Side chains at an antibody interface with an archaeal ArsR regulator

An aspartate on a short loop, flanked by an asparagine and a glycine, marks the site considered here on an archaeal ArsR family transcriptional regulator. The helices on either side supply both acidic and hydrophobic side chains. Every outcome below was inferred from computed structures, and neither structures nor binding were measured.

The target sequence: MREKSKTTFLIQPENRIIDEMEDVLACMFWRNPELAEPALKFLNLISENDGLKDSYWSEFCSITNITRGQYDSIISKLRGGGFIYKRNDVWKVSEGFEEFLIKIVKVTKKWRGENEE

The starting antibody Fv, comprising VH and VL: VH: QVQLVQSGAEVKKPGASVKVSCKGSGYHIFIYNFHWVRQAPGQRLEWIGEIRVPADISYYNQKFKGRVTLTVDISASTAYMELSSLRSEDTAVYYCARERRSKRERKIEEVWGQGTLVTVSS VL: DVVMTQSPLSLPVTPGEPASISCRSSQSLLASDGYTNLNWYLQKPGQSPQLLIYGASRRHSGVPDRFSGSGSGTDFTLKISRVEAEDVGVYYCMQGLEYPPTFGQGTKVEIK

The predicted pose of the binder on its target:
């Protein structure tokens, strides 16, 4: 079994409007944008229901018209990006991504000067 | 057209168990939450419990905890409520209700079954 | 458990006239995300309950606009602007904030 892959993010602050979660996922799935919509449905479903069992992958694939490989790719990118975690076969929302970005913001502001708050 | 069809009326003796089924014509039960509610003759509605199918998490009214089990059969698109150690005061109409919440649209869609009369008599 | 208290318990009405039902909870139904966990249901004679209003004021799909809900915190009102014969039945408020969800006593609306 292979370890989770790295998650890459396209960062173009002057060329992108980030208003909705769709915009965030467009940055994550910039190489395979067809996966962004199923990924959003996955995130919404787990957010609305306090999780989704991983064993329901075939049912999820059926309603989103994706393959098992596409499902695995979505999970790998969301997990690697800190958007989800798994506990007892249930995928749940993670705050890892936003916690990571907060640290980056704090470091870059500190580097420019502590009074730039 | 989405309809919830519950199993037929049941007559039981005290101490027995009853299992009520709730079948939807919908295809993807795993995205829904199912609530069970009962109504004794002339009484208000009383919530029994909920199963959140996506995460497979159940919540029970403590009044019934220990006697109620909520389950689902994904392949059969059917939710079940089993009530054990029946008493005469359990005589009621038992309803299932299917709920889906859309966080994005801030909407709730809710559909009820027709009800199942359970009569407990000695 | 959160106690839900309805008033009146019996409401004879004349078709075409407005009707108003009050519901009070023993604690605030406002969730931390700003959603108010108050539903209204109608149970017509011989039928299962049907959802009319959720979130204190949002009409469920297919519910006529003569039904409206209002209120916040602990005091809530369901209004029917012009009662029709098909509106007879028992109306229930329900809180969904705390487990277990609990219902009011019901308000029987009937044509006088």
């Amino acid at each position: 079994m292979r370890e989770k892959s790295k998650t890459t993010f396209l960062i173009q602050p002057e060329n992108r409007i980030i208003d909705e979660m769709e915009d965030v996922l467009a940055c994550m799935f910039w190489r395979n944008p067809e996966l962004a919509e199923p990924a959003l449905k996955f995130l919404n479903l787990i957010s609305e229901n306090d999780g989704l069992k991983d064993s329901y992958w075939s049912e999820f694939c059926s309603i989103t018209n994706i393959t098992r490989g596409q499902y695995d790719s979505i999970i790998s990118k969301l997990r690697g990006g800190g958007f989800i975690y798994k506990r007892n076969d249930v995928w749940k929302v993670s705050e890892g991504f936003e916690e990571f970005l907060i640290k980056i913001v704090k470091v870059t502001k500190k580097w420019r000067g502590e009074n730039e708050e | 057209q989405v309809q919830l069809v519950q199993s037929g009326a049941e007559v039981k003796k005290p101490g027995a168990s009853v299992k009520v089924s709730c079948k939807g014509s919908g295809y993807h039960i795993f995205i829904y939450n199912f609530h069970w509610v009962r109504q004794a003759p002339g009484q208000r509605l009383e919530w029994i419990g909920e199963i959140r199918v996506p995460a497979d998490i159940s919540y029970y009214n403590q009044k019934f905890k220990g006697r109620v089990t909520l389950t689902v059969d994904i392949s059969a698109s059917t939710a079940y409520m089993e009530l054990s150690s029946l008493r005469s005061e359990d005589t009621a109409v038992y309803y299932c209700a299917r709920e889906r919440r859309s966080k994005r649209e801030r909407k709730i869609e809710e559909v009820w079954g027709q009800g199942t009369l359970v009569t407990v008599s000695s | 458990d959160v106690v839900m208290t309805q008033s009146p318990l019996s409401l004879p009405v004349t078709p075409g006239e407005p009707a108003s039902i009050s519901c009070r909870s023993s604690q605030s139904l406002l969730a931390s995300d700003g959603y108010t966990n108050l539903n209204w249901y109608l149970q017509k004679p011989g039928q299962s309950p049907q959802l009319l209003i959720y979130g204190a004021s949002r009409r469920h799909s297919g519910v006529p606009d003569r039904f409206s809900g209002s209120g916040s915190g602990t005091d809530f009102t369901l209004k029917i602007s012009r009662v029709e014969a098909e509106d007879v039945g028992v109306y229930y408020c329900m809180q969904g904030l705390e487990y277990p969800p609990t219902f009011g006593q019901g308000t029987k609306v009937e044509i006088k």

Numbering runs sequentially along each chain, rather than by an antibody scheme. Initially, VH F30 in CDR-H1 lay against a largely hydrophobic patch of target L45, L52, Y56, E59, F60 and I63. CDR-H2 followed the target loop, with salt bridges from VH R52 to target D50 and from VH D56 to target K53. In CDR-H3, VH K103 hydrogen-bonded to target S47 and E48, while VH R104 paired with target E22.

The first mutant, VH H28→T/P54→A, improved the modelled interface. Threonine only grazed target I63, where histidine had rested. Alanine kept proline's contact with target N49 and its backbone hydrogen bond to K53. VH R52 gained packing against target D50, while framework residue VH I74 lost it against target E59. Removing the proline ring may have let CDR-H2 settle, although neither substitution was tested alone. Both were carried forward, and each later mutant was built on and compared with the best design so far.

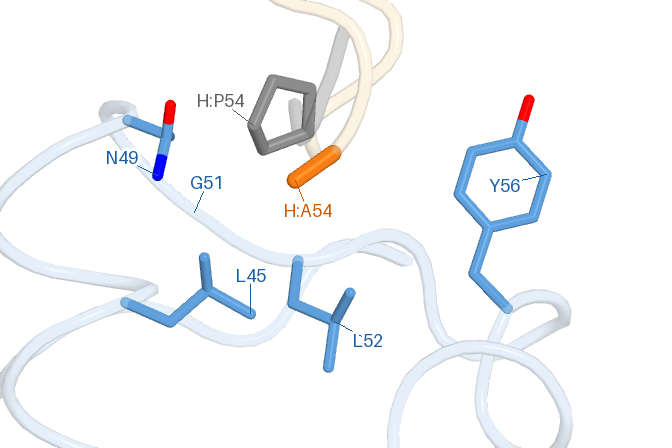
VH P54→A is shown near target L45, N49, G51, L52 and Y56, with the old side chain gray, the new one orange and target residues blue. The close-ups each come from a single predicted structure, whose polar contacts are dashed; a bond that most other predictions lack is treated as absent in the text.

With VH V53→Y/R104→G, computed binding went down. Tyrosine lay against target Y56, which valine had only brushed, but VH I74 lost its contact with that ring. Glycine removed the salt bridge to target E22, and VH R52 eased away from target D50. The new aromatic contact apparently did not repay these losses.

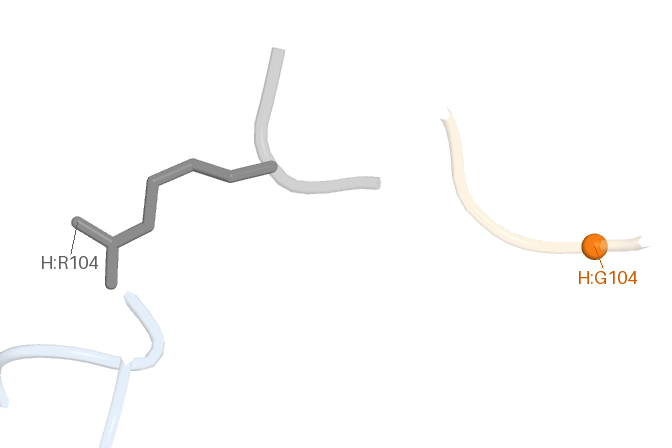
VH R104→G is shown with the old binder laid onto the new pose and no target residue close enough to draw.

VH T28→H/R100→V/R106→G was expected to reduce affinity. Histidine regained its contact with target I63, valine lost arginine's faint touch on target E48, and VH position 106 made no lasting contact either way. Removing two positive charges near an acidic surface may have mattered, but the contacts explained little.

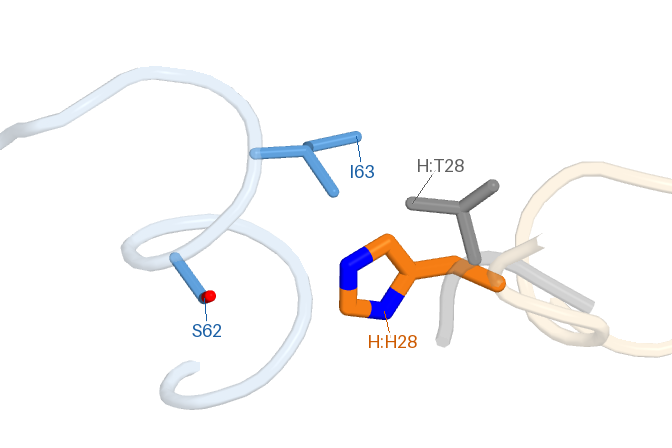
VH T28→H is shown beside target S62 and I63.

The modelled interface deteriorated with VH R52→L/R101→E. Leucine sat against target N49 and D50 as arginine had, and VH position 101 stayed at the fringe of target E48. Since the contacts were alike, charge was a possible cause: one positive group disappeared and another became negative, both near target carboxylates.

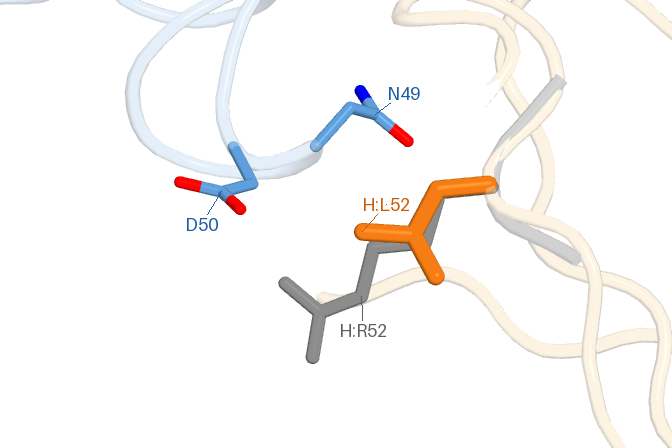
VH R52→L is shown beside target N49 and D50.

VH F30→W/R52→E/A54→M sent computed binding sharply down. Tryptophan reached target F60 but gave up L45 and Y56, while methionine extended onto target L45 and L52. Glutamate put a negative charge near target D50. In addition, VH I31 lost target L45, and VH K103 lost its hydrogen bonds to target S47 and E48. Two enlarged side chains may have crowded the patch and displaced their neighbours, with repulsion perhaps adding to the cost.

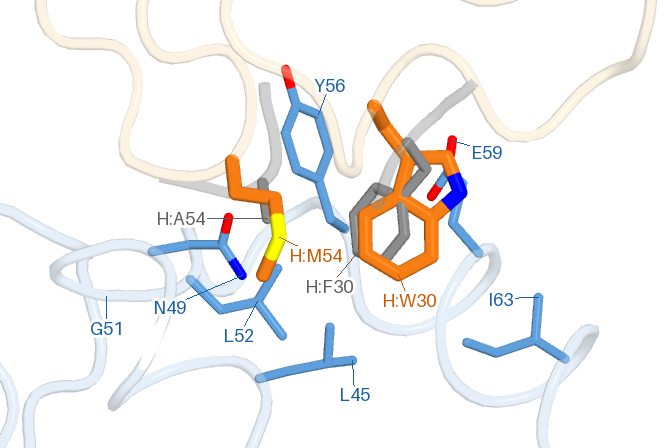
VH F30→W/A54→M is shown among target L45, N49, L52, Y56, E59 and I63.

VH N33→L/A54→H was expected to hurt greatly. Asparagine had skimmed target E48 and N49, and alanine had held the backbone hydrogen bond to target K53. The mutant could not be placed reliably on the target, so its contacts were unknown. One possibility was that histidine was too bulky where the two backbones approached.

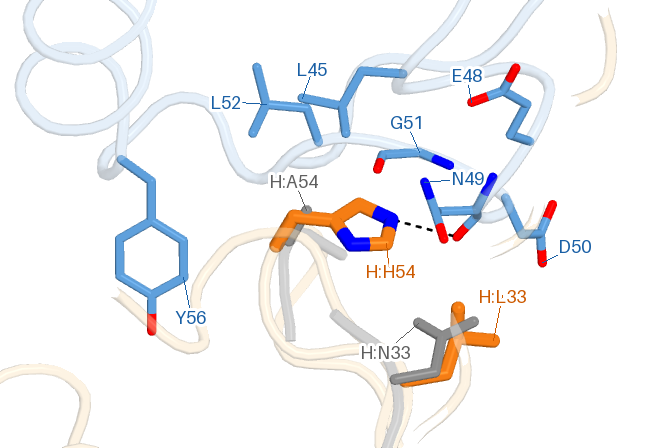
VH N33→L/A54→H is shown with target L45, E48, N49, D50, L52 and Y56.

VH R52→D/S102→K left computed binding about level. Although aspartate brought a like charge near target D50, it hydrogen-bonded to that residue's backbone and to target N49. VH A55 also gained contact with target D50. The new lysine, like serine, hardly reached target E48, and VH K103 lost its bond to target S47 and its packing against E48. The new hydrogen bonds may have offset these costs, a reminder that charge alone is an incomplete guide. Neither substitution was kept.

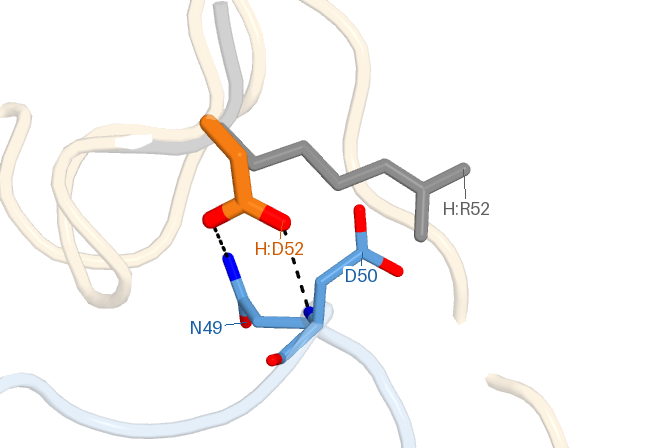
VH R52→D is shown beside target N49 and D50.

For VH T28→L/R104→N, the prediction was reduced affinity. Leucine made fuller contact with target I63 than threonine had. Asparagine, however, replaced the salt bridge to target E22 with glancing contacts at L40 and N44. Extra hydrophobic contact at one edge seemed insufficient to cover an ion pair lost at another.

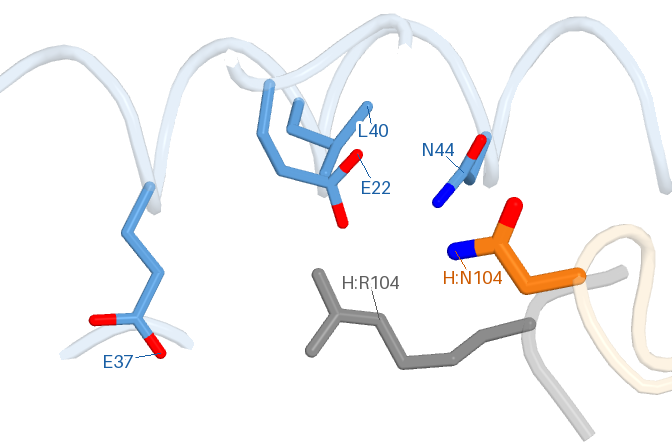
VH R104→N is shown with target E22, E37, L40 and N44.

The modelled interface was essentially unchanged by VH N33→S/E105→K. Serine withdrew from asparagine's marginal contacts with target E48 and N49, and VH position 105 had no steady partner with either charge. Making the binder more positive was thus not sufficient here, and the pair was set aside.

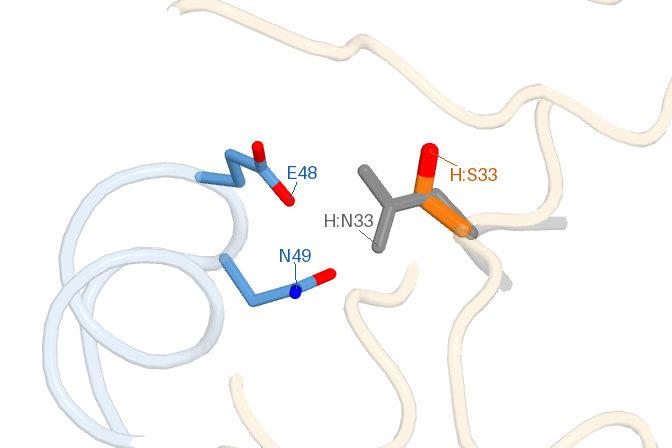
VH N33→S is shown near target E48 and N49.

With VH T28→Y/A55→Y, computed binding fell steeply. Threonine had lightly touched target I63, and alanine had nestled against target G51. No dependable arrangement emerged for the mutant complex. Because glycine lets a partner come very close to its backbone, there may have been no room for a ring opposite target G51, although the other tyrosine could also have contributed.

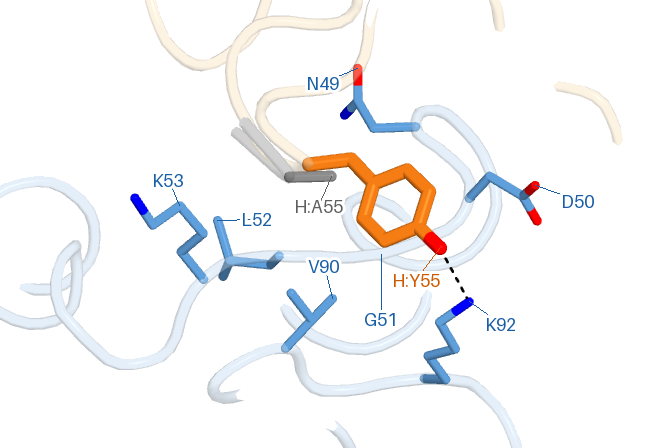
VH A55→Y is shown with the target stretch from N49 to K53, plus V90 and K92.

VH F30→M/N33→K was expected neither to help nor to hurt. Methionine kept target L52, Y56 and E59, gained F60, and lost L45 and I63. Lysine found no stable partner, while VH A54 gained contact with target L52. The patch appeared to accept a flexible hydrophobic chain in place of a ring, but the mutant was not carried forward.

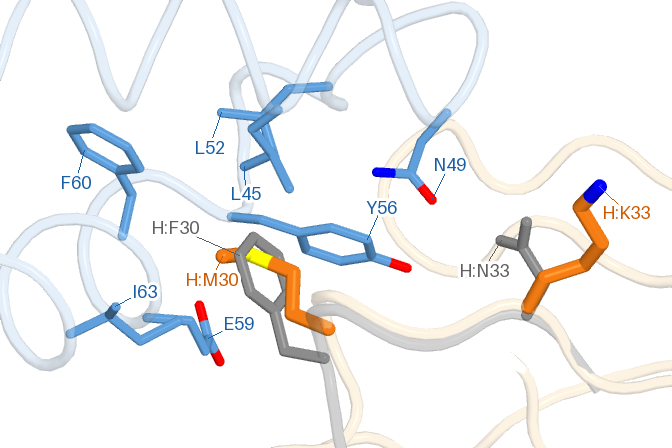
VH F30→M/N33→K is shown among target L45, N49, L52, Y56, E59, F60 and I63.

Computed binding held roughly steady with VH N33→S/R100→E/R104→G. The first two substitutions removed only faint contacts. Glycine gave up the salt bridge to target E22 but made a backbone hydrogen bond to E48, and VH R52 lost its packing against target D50. The new bond, absent from the earlier glycine mutant, may have compensated. The best design so far stayed as it was.

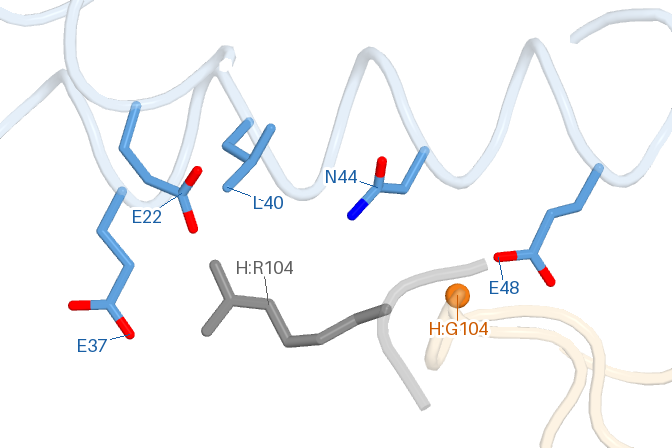
VH R104→G is shown with target E22, E37, L40, N44 and E48.

VH F30→I/R52→K was expected to enhance affinity. Isoleucine lay against target Y56, E59, F60 and I63, releasing L45 and L52. Lysine kept arginine's contacts with target N49 and D50 and added a salt bridge to D50. Around them, VH A54 met target L52, VH A55 formed a backbone hydrogen bond with target G51, and VH I74 regained target E59. The two smaller side chains plausibly let CDR-H2 sit closer, though their contributions could not be separated. This became the best design so far.

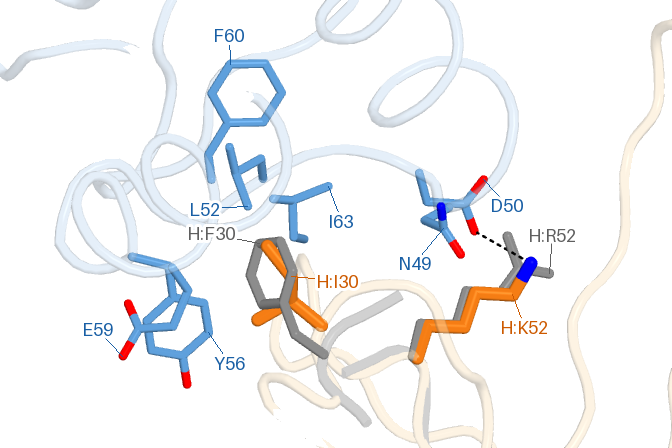
VH F30→I/R52→K is shown among target N49, D50, L52, Y56, E59, F60 and I63.

Under VH T28→Q/I30→F/K52→R, the modelled interface deteriorated. Glutamine rested on target I63, as threonine by then did. Phenylalanine recovered target L45 and L52 but lost Y56, and arginine scarcely reached target N49 and D50, leaving no salt bridge. This supported the value of the isoleucine and lysine pair, although the glutamine kept it from being a clean reversal.

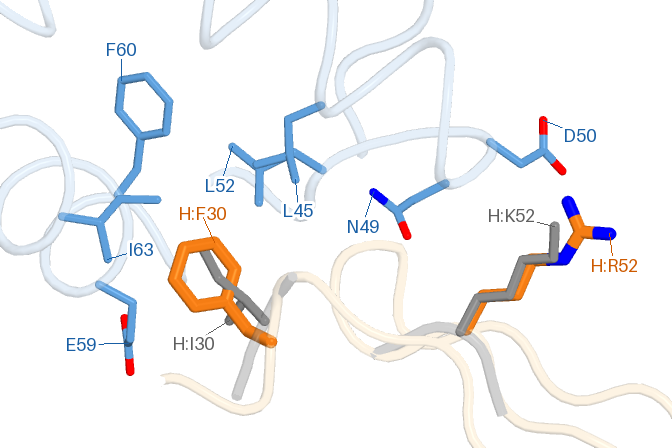
VH I30→F/K52→R is shown among target L45, N49, D50, L52, E59, F60 and I63.

VH A55→V/R104→S lowered computed binding. Valine still touched target G51, but the backbone hydrogen bond was gone. Target D50 also lost packing from VH K52 and a hydrogen bond from VH Y59. Serine surrendered the salt bridge to target E22 and merely brushed N44 and E48. Branching next to the backbone may have pried the loops apart, compounding the lost ion pair.

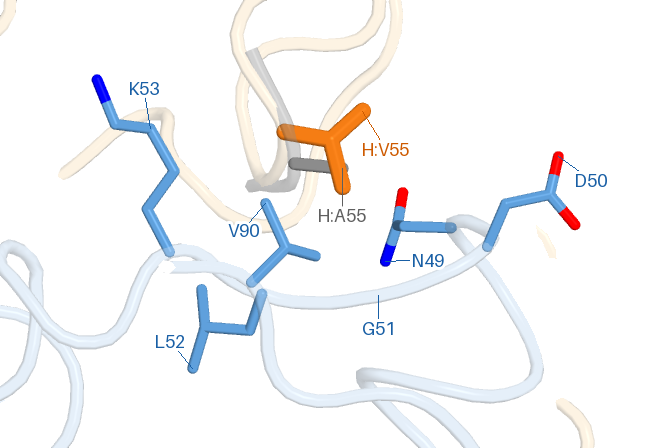
VH A55→V is shown with target N49, D50, G51, L52, K53 and V90.

VH N33→S/E110→Q, together with VL P101→Y, improved the modelled interface. Asparagine had grazed target N49, and none of the three new residues made a steady target contact, so the contacts did not explain the gain. The serine had already appeared in two neutral mutants. An indirect effect on loop shape or overall charge was conceivable, and all three substitutions were kept.

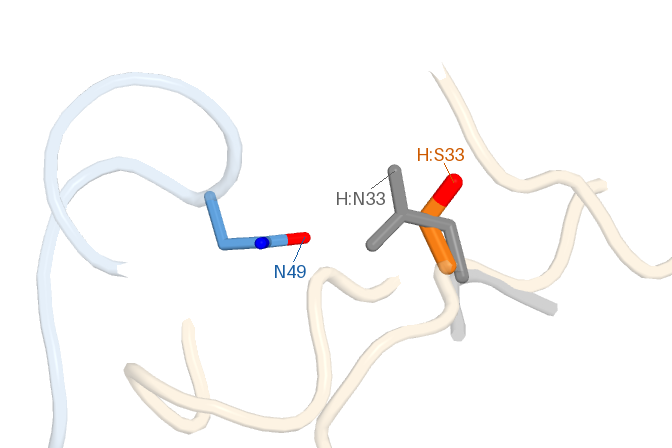
VH N33→S is shown near target N49.

VH S102→N/K103→R made little difference to predicted affinity. Asparagine, like serine, remained at the margin of target E48. Arginine preserved lysine's packing and backbone hydrogen bond with target E48 but lost the bond to the backbone of S47. Either long, basic side chain seemed to serve, and the pair was not adopted.

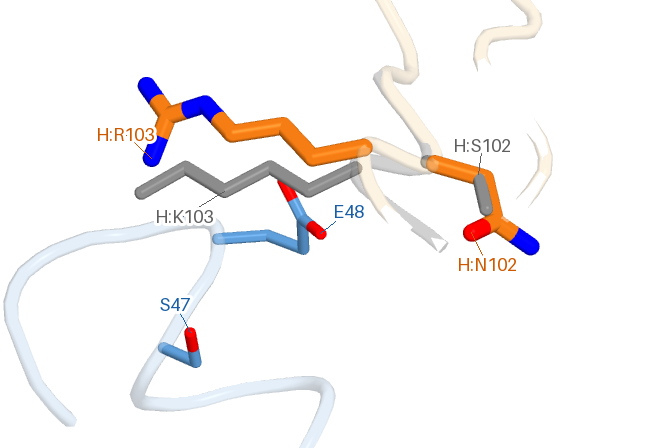
VH S102→N/K103→R is shown beside target S47 and E48.

The best design overall carried VH H28→T/F30→I/N33→S/R52→K/P54→A/E110→Q and VL P101→Y. Its computed binding was far better than that of the starting antibody, and its interface was predicted with confidence.

Its sequence: VH: QVQLVQSGAEVKKPGASVKVSCKGSGYTIIIYSFHWVRQAPGQRLEWIGEIKVAADISYYNQKFKGRVTLTVDISASTAYMELSSLRSEDTAVYYCARERRSKRERKIEQVWGQGTLVTVSS VL: DVVMTQSPLSLPVTPGEPASISCRSSQSLLASDGYTNLNWYLQKPGQSPQLLIYGASRRHSGVPDRFSGSGSGTDFTLKISRVEAEDVGVYYCMQGLEYPYTFGQGTKVEIK

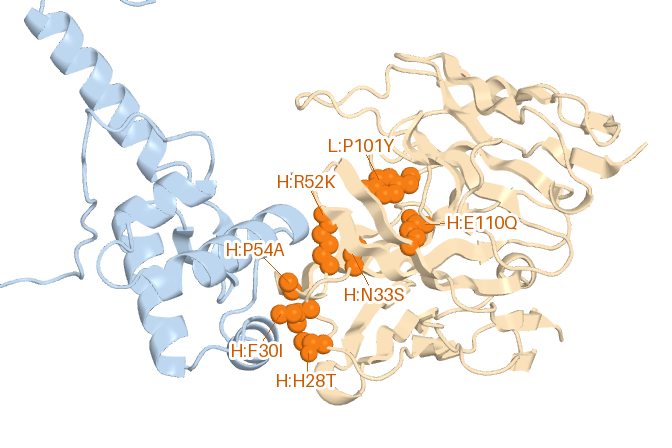
The whole final complex is shown with the target pale blue, the binder pale orange and the side chains that differ from the start as orange spheres.

Taken together, the predictions favored a CDR-H2 lying close along the target loop. Alanines at VH 54 and 55 made backbone hydrogen bonds to target K53 and G51, respectively. Around them, VH K52 and Y59 engaged target D50, and VH D56 paired with target K53. On the helices, the favored arrangement placed a medium-sized hydrophobic residue, VH I30, against target E59, F60 and I63. A small VH T28 sat beside it, with VH I31 on target L45 and VH I74 on target Y56 and E59. In CDR-H3, a long basic residue at VH 103 suited target E48.

The predictions argued against bulky or branched side chains at VH 54 and 55 and, less clearly, against larger residues at VH 28 or tryptophan at VH 30. They also leaned toward keeping VH R104: three of the four mutants replacing it fared worse, although its salt bridge was not among the final contacts. Since substitutions always came in groups, these preferences remained inferences. What the models favored most consistently was a close backbone fit with well-placed charges around it.